Student: We have a 72-residue minibinder for BrxF, the BREX-3 system P-loop-containing protein of Limosilactobacillus mucosae.

Target sequence: MNDELLKAIQQSVNDIQGNYYKLKVIKTKSANVNELCKKLGLPYINVNLQLSLFLMKNQSKNNPLTAQQWINNLCKNYQVIVLDYFELLYKPSLKLQPISLMRNLSKYNGIILIWRYDVHRCSNGKISLVYANPNHLEYQIDDITTEEYMGEDYEI

Starting design: MEKLTKKENENLIEVLKDYFEPSRDESSVDEFEKAIEKYDVNKKTLKEYKKLVKKYKDYFERNGYYYGEDLE

Predicted complex (target, then binder):
Amino acid sequence: MNDELLKAIQQSVNDIQGNYYKLKVIKTKSANVNELCKKLGLPYINVNLQLSLFLMKNQSKNNPLTAQQWINNLCKNYQVIVLDYFELLYKPSLKLQPISLMRNLSKYNGIILIWRYDVHRCSNGKISLVYANPNHLEYQIDDITTEEYMGEDYEI
Amino acid sequence: MEKLTKKENENLIEVLKDYFEPSRDESSVDEFEKAIEKYDVNKKTLKEYKKLVKKYKDYFERNGYYYGEDLE
């Protein structure tokens, strides 16, 4: 059992209380996040899976707003939600800015993001989330604040 | 059990190609397969679906990009 990751998830829930943006990002490659969320009584969503199923049932041919509406409606249902495997939101055809979107939504509801890719720390206090597709050499870079980041990598 | 409409059958293939590229989330492909088992997919779509899933999994196994590594 990954006790450090469990504590980091619980600490993230505690830390967002009272913040204007109730957003935390936890870097981990652990396969156990769903199980840990169950132990903490936290809603856990595999975004790639659930959004794909939703789009299968509801997609019109050219409707990038459908994905944005789906994530908006999902997050409104929970005081705090853990979102894992959300790289589908980076698909260029969806025309989303995923971290900006999540930060805006986090004004109203707590959002804990599980990040599974690179993180670069900048000297100006900015933390960059870097998503790269090595087969296509595509880079997506999103910025978060130190307050939004749960410290170091939480490895197994 | 639940029969997919014609549009839903079309969407299934599109979603698999566009949003579940093998390079992004291998565990989601497996879970998607499990979730799709409860639907009655028409014959033509099911054949293409199984072909794509096999293509993605074979690529991962051959190239060592399993569990979220990028692939073509």

How does it sit?

Tutor: Its first two helices lie against a helical stretch of the target. Binder Leu4, Asn11, Leu12, Ile36 and Tyr39 gather around target Met56, while binder Phe32 covers target Leu49 and Leu53. Binder Glu2 and Glu8 form salt bridges with target Lys57. Every structure and effect on binding here is computed, not measured. Each design mutates the incumbent, the best binder so far, and is compared with it.

Student: What does Asp25 to Glu do?

Tutor: The design ranks far worse. This loop aspartate rests against target Tyr85, and the mutant has no reliable placement. The charge is unchanged, so the extra length may be at fault.

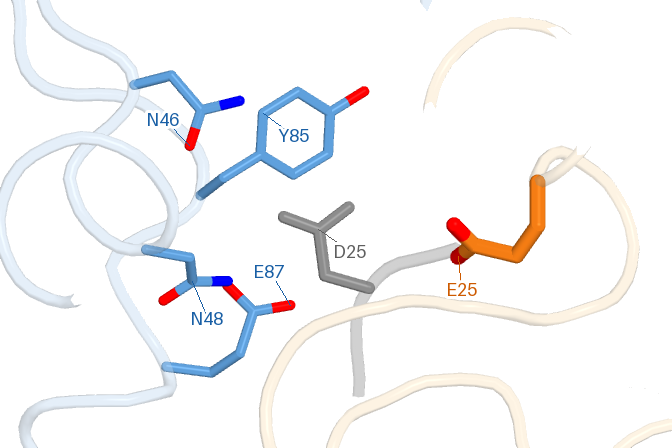
Asp25 to Glu overlaid on the incumbent near target Tyr85 and Glu87, with the old side chain gray, the new one orange and target residues blue. Dashes in these pictures mark polar contacts in a single prediction; some don't hold up in repeat predictions, and the text doesn't count them.

Student: And Glu21 to Gln, in helix 1?

Tutor: The modelled interface improves, making this the incumbent. The glutamate only grazes target Asn133 and His136; the glutamine holds no lasting contact, and the binder shifts position. Removing a charge may permit a better fit, but no new bond at this position explains it.

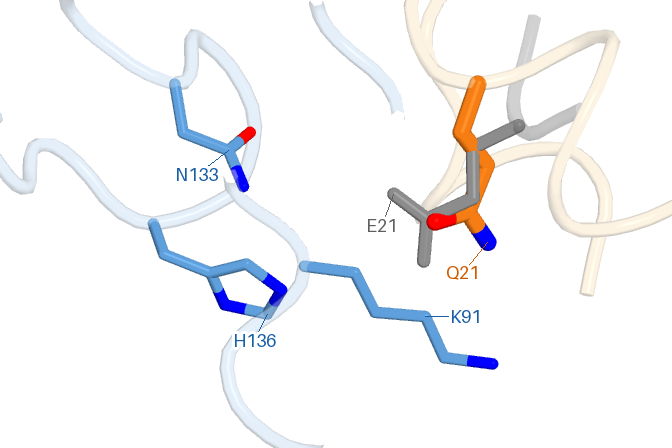
Glu21 to Gln near target Asn133 and His136.

Student: Lys7 to Arg together with Glu31 to Asn?

Tutor: Predicted affinity is far lower. Lys7 in helix 1 brushes target Lys61, and Glu31 in helix 2 hydrogen-bonds to target Asn46. Asparagine may be too short for that bond, but the binding mode becomes uncertain and neither mutation can be singled out.

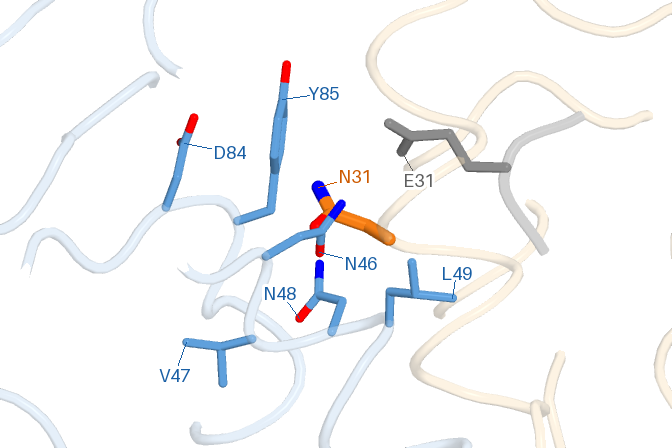
Glu31 to Asn overlaid on the incumbent near target Asn46 and Leu49.

Student: What about Phe32 to Leu with Tyr67 to Trp?

Tutor: That is a much poorer predicted binder. Phe32 in helix 2 meets target Leu49, and the loop residue Tyr67 meets target Asn135. One side chain shrinks, the other grows, and either could account for the binder no longer docking convincingly.

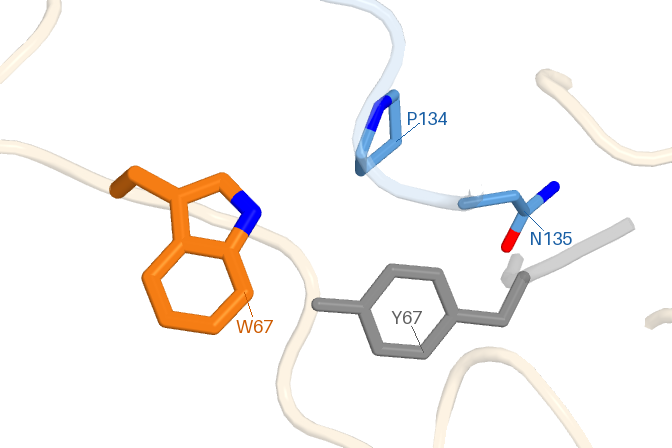
Tyr67 to Trp overlaid on the incumbent beside target Pro134 and Asn135.

Student: Phe20 to Leu?

Tutor: It ranks better and becomes the incumbent. Neither side chain at this helix 1 position keeps contact with the target, so the contacts offer no explanation. The effect may come through the binder's own packing.

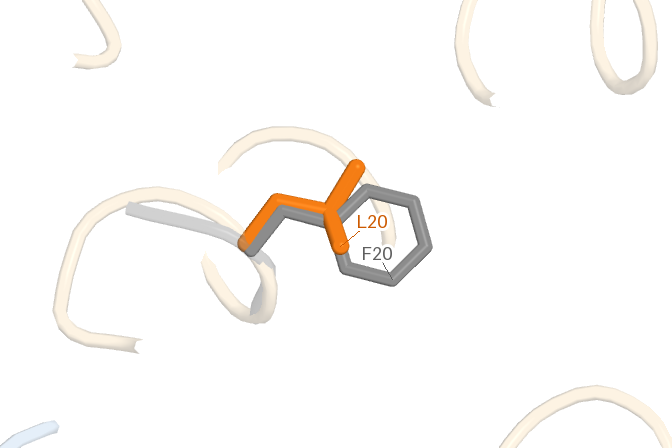
Phe20 to Leu, with no target residue close enough to draw.

Student: How about Glu8 to Tyr plus Gly68 to Leu?

Tutor: The modelled interface deteriorates sharply, leaving no dependable arrangement. Tyrosine cannot keep the helix 1 salt bridge to target Lys57, and leucine adds bulk to a loop that skims target Asn135. Either could do the damage.

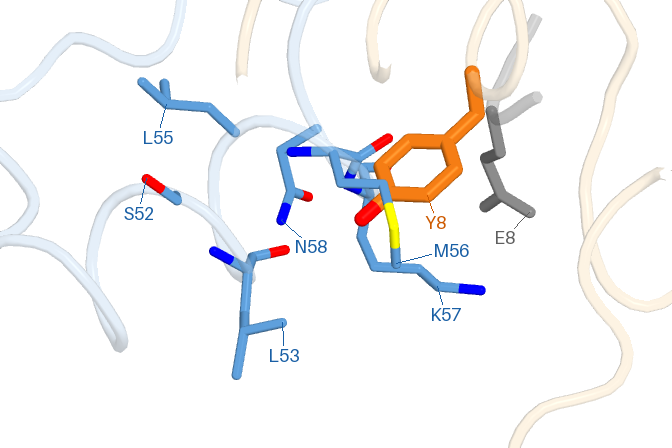
Glu8 to Tyr overlaid on the incumbent near target Met56 and Lys57.

Student: Asn11 to Lys?

Tutor: Predicted affinity is much lower. From helix 1, Asn11 lies against target Met56 and hydrogen-bonds to the backbone of target Met56 and Gln59. With lysine the placement is unresolved, plausibly because a long, charged chain cannot reproduce a short amide's geometry.

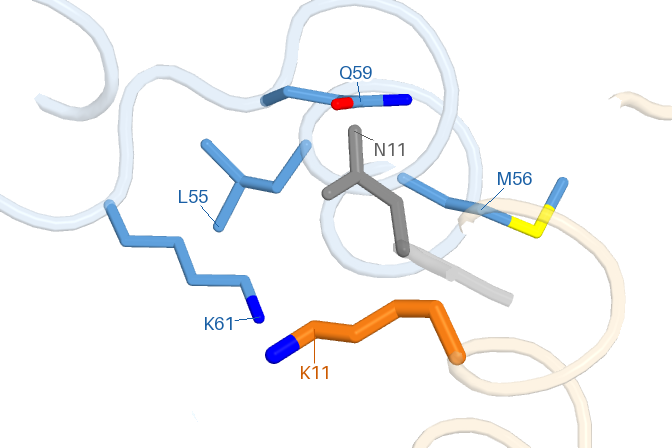
Asn11 to Lys beside target Met56 and Gln59.

Student: Then Asn11 to Asp, with Gln21 back to Glu?

Tutor: This ranks far worse, with no settled pose. Aspartate matches asparagine's size but cannot donate hydrogen bonds to the target's backbone. However, binder Gln21, at the fringe of target Asn135 and His136, also loses an earlier favorable mutation, so the effects are entangled.

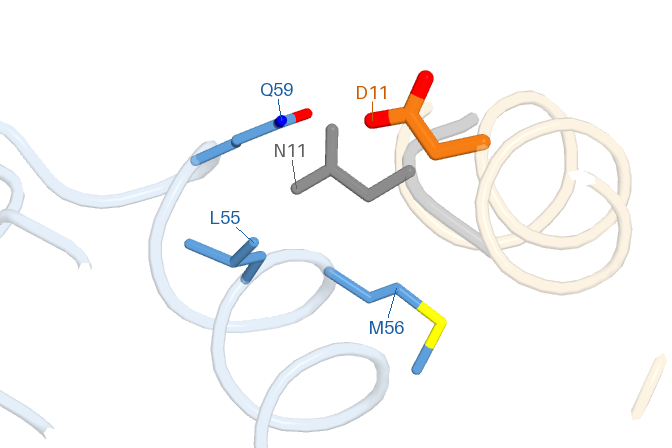
Asn11 to Asp beside target Met56 and Gln59.

Student: Leu12 to Phe, in helix 1?

Tutor: It is a far poorer predicted binder. Both side chains touch target Met56, but binder Asn11 loses its hydrogen bond to the backbone of target Gln59. The larger ring probably nudges its neighbor out of position.

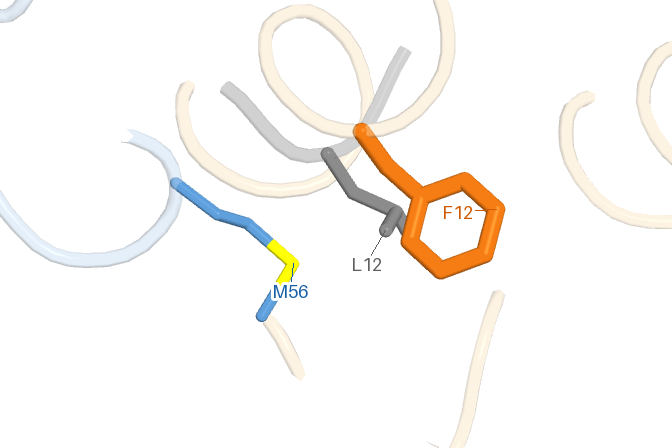
Leu12 to Phe against target Met56.

Student: What happens with Glu31 to Tyr?

Tutor: The modelled interface deteriorates greatly. Glutamate hydrogen-bonds to target Asn46, whereas the tyrosine design finds no trustworthy placement. A bulky, neutral ring seems a poor substitute at this polar contact.

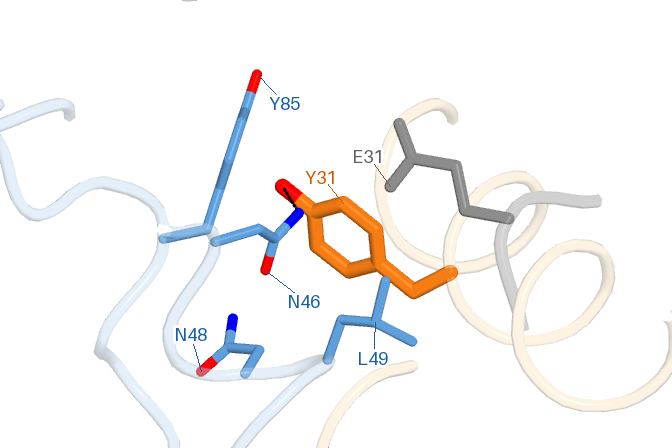
Glu31 to Tyr near target Asn46 and Tyr85.

Student: Lys7 to His along with Tyr39 to Phe?

Tutor: Predicted affinity is about the same, so the incumbent stays. Histidine gives up lysine's contact with target Ser60. In the loop, phenylalanine keeps tyrosine's contact with target Met56 but not Lys57. Binder Asn11 also loses its bond to target Gln59, so that loss alone probably doesn't explain Leu12 to Phe.

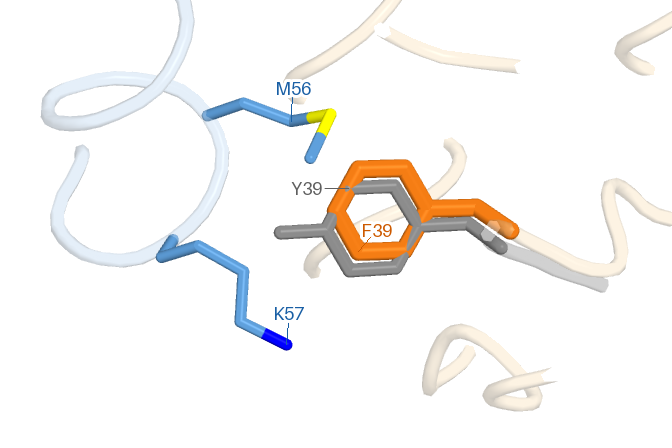
Tyr39 to Phe beside target Met56 and Lys57.

Student: And Tyr39 to Ile?

Tutor: The design ranks far worse. Tyrosine lies over target Met56 and Lys57, and with isoleucine the docking is uncertain. Since phenylalanine is tolerated in the previous pair, the flat ring appears to matter more than the hydroxyl.

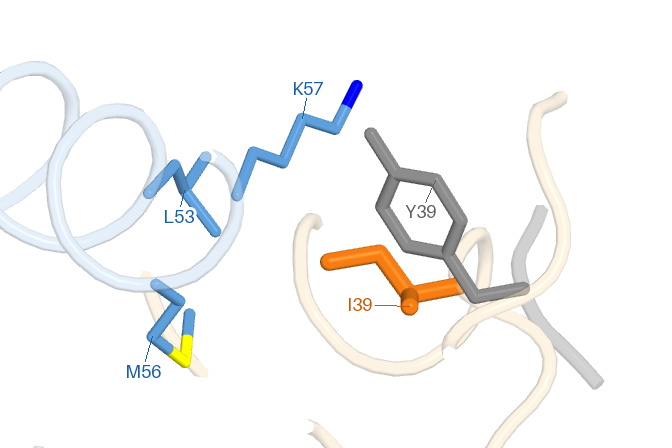
Tyr39 to Ile near target Met56 and Lys57.

Student: Phe32 to Leu by itself?

Tutor: Predicted affinity is far lower, and no clear pose emerges. Leucine is also hydrophobic, but may not fill the space beside target Leu49 as the ring does. This mutation could suffice to explain the earlier pair, leaving Tyr67 to Trp unjudged.

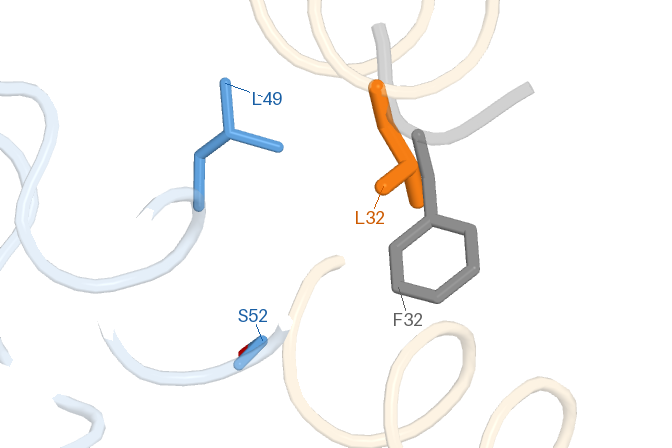
Phe32 to Leu near target Leu49 and Ser52.

Student: Glu31 to Gln combined with Tyr67 to Phe?

Tutor: The result is a much poorer predicted binder, without a credible placement. One mutation removes the charge facing target Asn46; the other removes the hydroxyl from a ring lying against target Pro134 and Asn135. Both look conservative, and their effects cannot be separated.

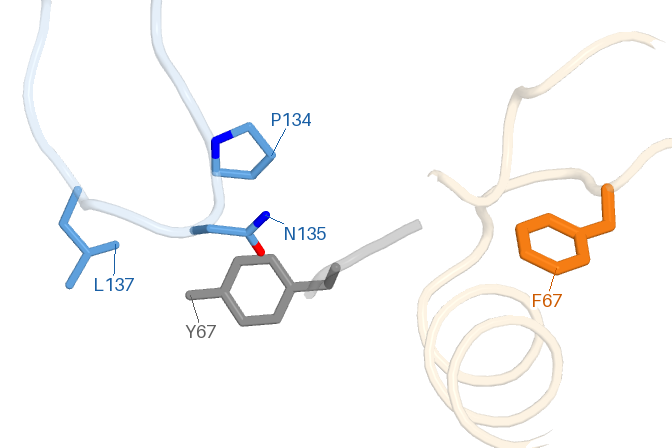
Tyr67 to Phe overlaid on the incumbent beside target Pro134 and Asn135.

Student: Glu14 to Asp?

Tutor: It ranks about level, and the incumbent stands. Neither acid at this helix 1 position holds onto the target, so shortening it presumably costs little.

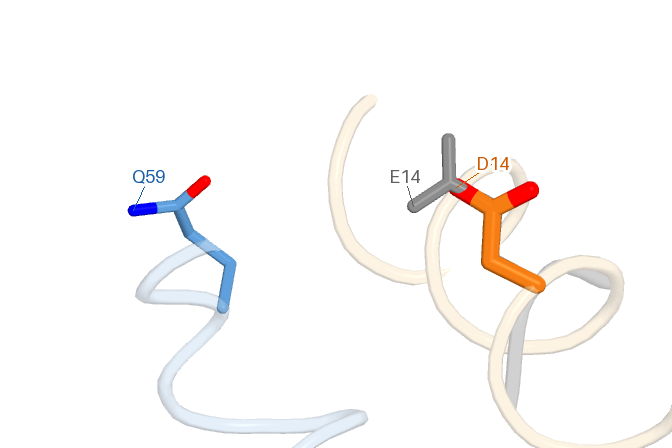
Glu14 to Asp near target Gln59.

Student: What about Val15 to Leu?

Tutor: The modelled interface deteriorates severely. Valine in helix 1 nestles among target Ser52, Leu55 and Met56, while the leucine design cannot be placed with confidence. The space probably has no room for an extra carbon.

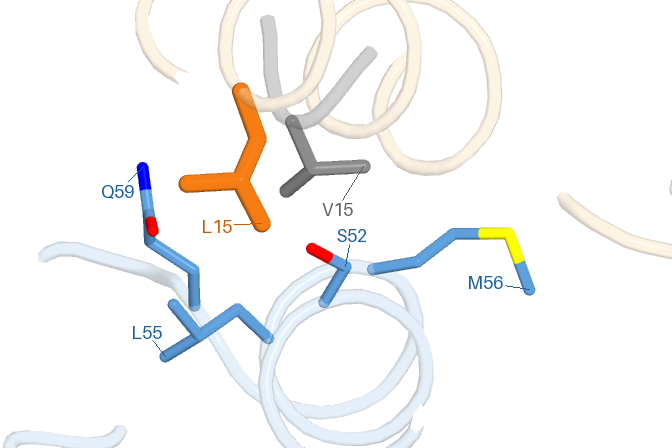
Val15 to Leu overlaid on the incumbent near target Ser52, Leu55 and Met56.

Student: Ala35 to Leu, in helix 2?

Tutor: Predicted affinity is lower. Alanine touches target Leu49 and Leu53; leucine keeps only Leu53, which binder Tyr39 now also reaches. The added bulk seems to disturb a close fit.

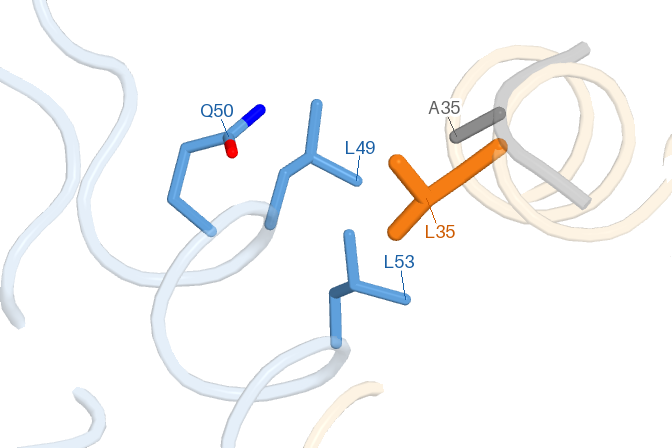
Ala35 to Leu beside target Leu49 and Leu53.

Student: Pro22 to Glu with Ile36 to Met?

Tutor: This is a better predicted binder and takes over as the incumbent. Proline in helix 1 contacts target Glu87; glutamate adds target Leu88 and Lys91 and a hydrogen bond to target His136. In helix 2, isoleucine scarcely reaches target Leu53, whereas flexible methionine settles against target Met56. Binder Tyr66 gains a backbone hydrogen bond to target Asn135, though binder Glu31 and Phe32 let go of target Asn46 and Leu49. The gain belongs to the pair.

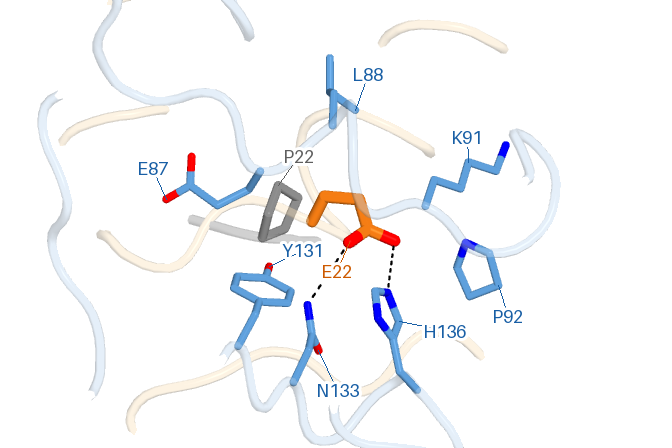
Pro22 to Glu among target Glu87, Leu88, Lys91 and His136.

Student: And Glu22 to Asn?

Tutor: The modelled interface holds about steady, so Glu22 stays. Asparagine keeps target Glu87 and Leu88 but loses Lys91 and the His136 bond. Binder Tyr65 and Tyr66 lose contacts with target Pro134 and Asn135, while binder Arg24, Phe32 and Tyr67 gain target Arg116, Leu49 and Tyr117, respectively. These exchanges may offset one another.

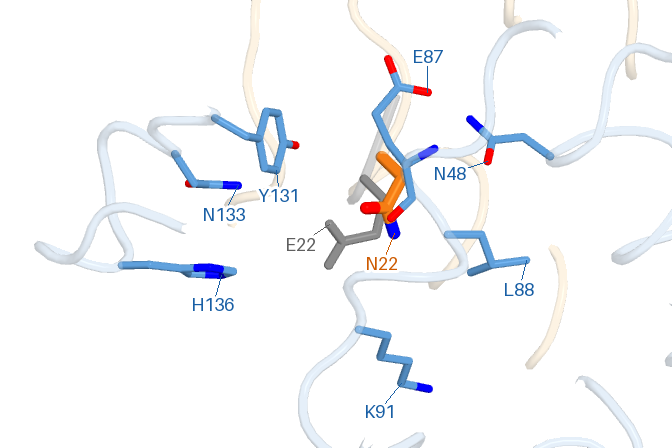
Glu22 to Asn near target Glu87, Leu88 and His136.

Student: Which design is best overall?

Tutor: The one carrying Phe20 to Leu, Glu21 to Gln, Pro22 to Glu and Ile36 to Met. It ranks far better than the start, and its interface is confidently predicted.

Final design: MEKLTKKENENLIEVLKDYLQESRDESSVDEFEKAMEKYDVNKKTLKEYKKLVKKYKDYFERNGYYYGEDLE

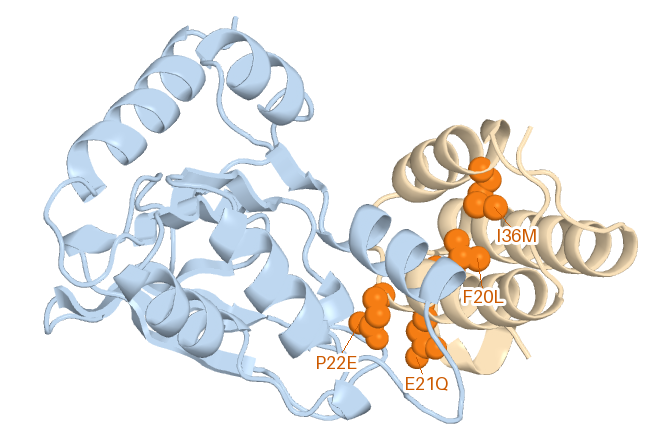
The final complex, with the target pale blue, the binder pale orange and the mutated side chains as orange spheres.

Student: So what does this target want from a binder?

Tutor: The predictions favor a snug, largely hydrophobic fit along target Leu49, Ser52, Leu53, Leu55 and Met56. In the binder, that means leucine at 12, small side chains at 15 and 35, and aromatic rings at 32 and 39, with Met36 joining the cluster. Binder Asn11 supplies a short amide for the target's backbone, and acids at binder positions 2, 8 and 18 pair with target Lys57 and Lys91.

Toward target Glu87 and the loop from Asn133 to His136, they favor binder Leu20, a neutral Gln21 and a polar residue at 22, with binder Tyr65 to Gly68 lying along that loop.

They disfavor extra bulk at binder positions 12, 15 and 35, lysine at 11, lengthening Asp25, and aliphatic replacements for the two rings. Binder Glu31 and Phe32 deserve caution even though the final model shows no steady target contact for either: every design that replaces one ranks far worse.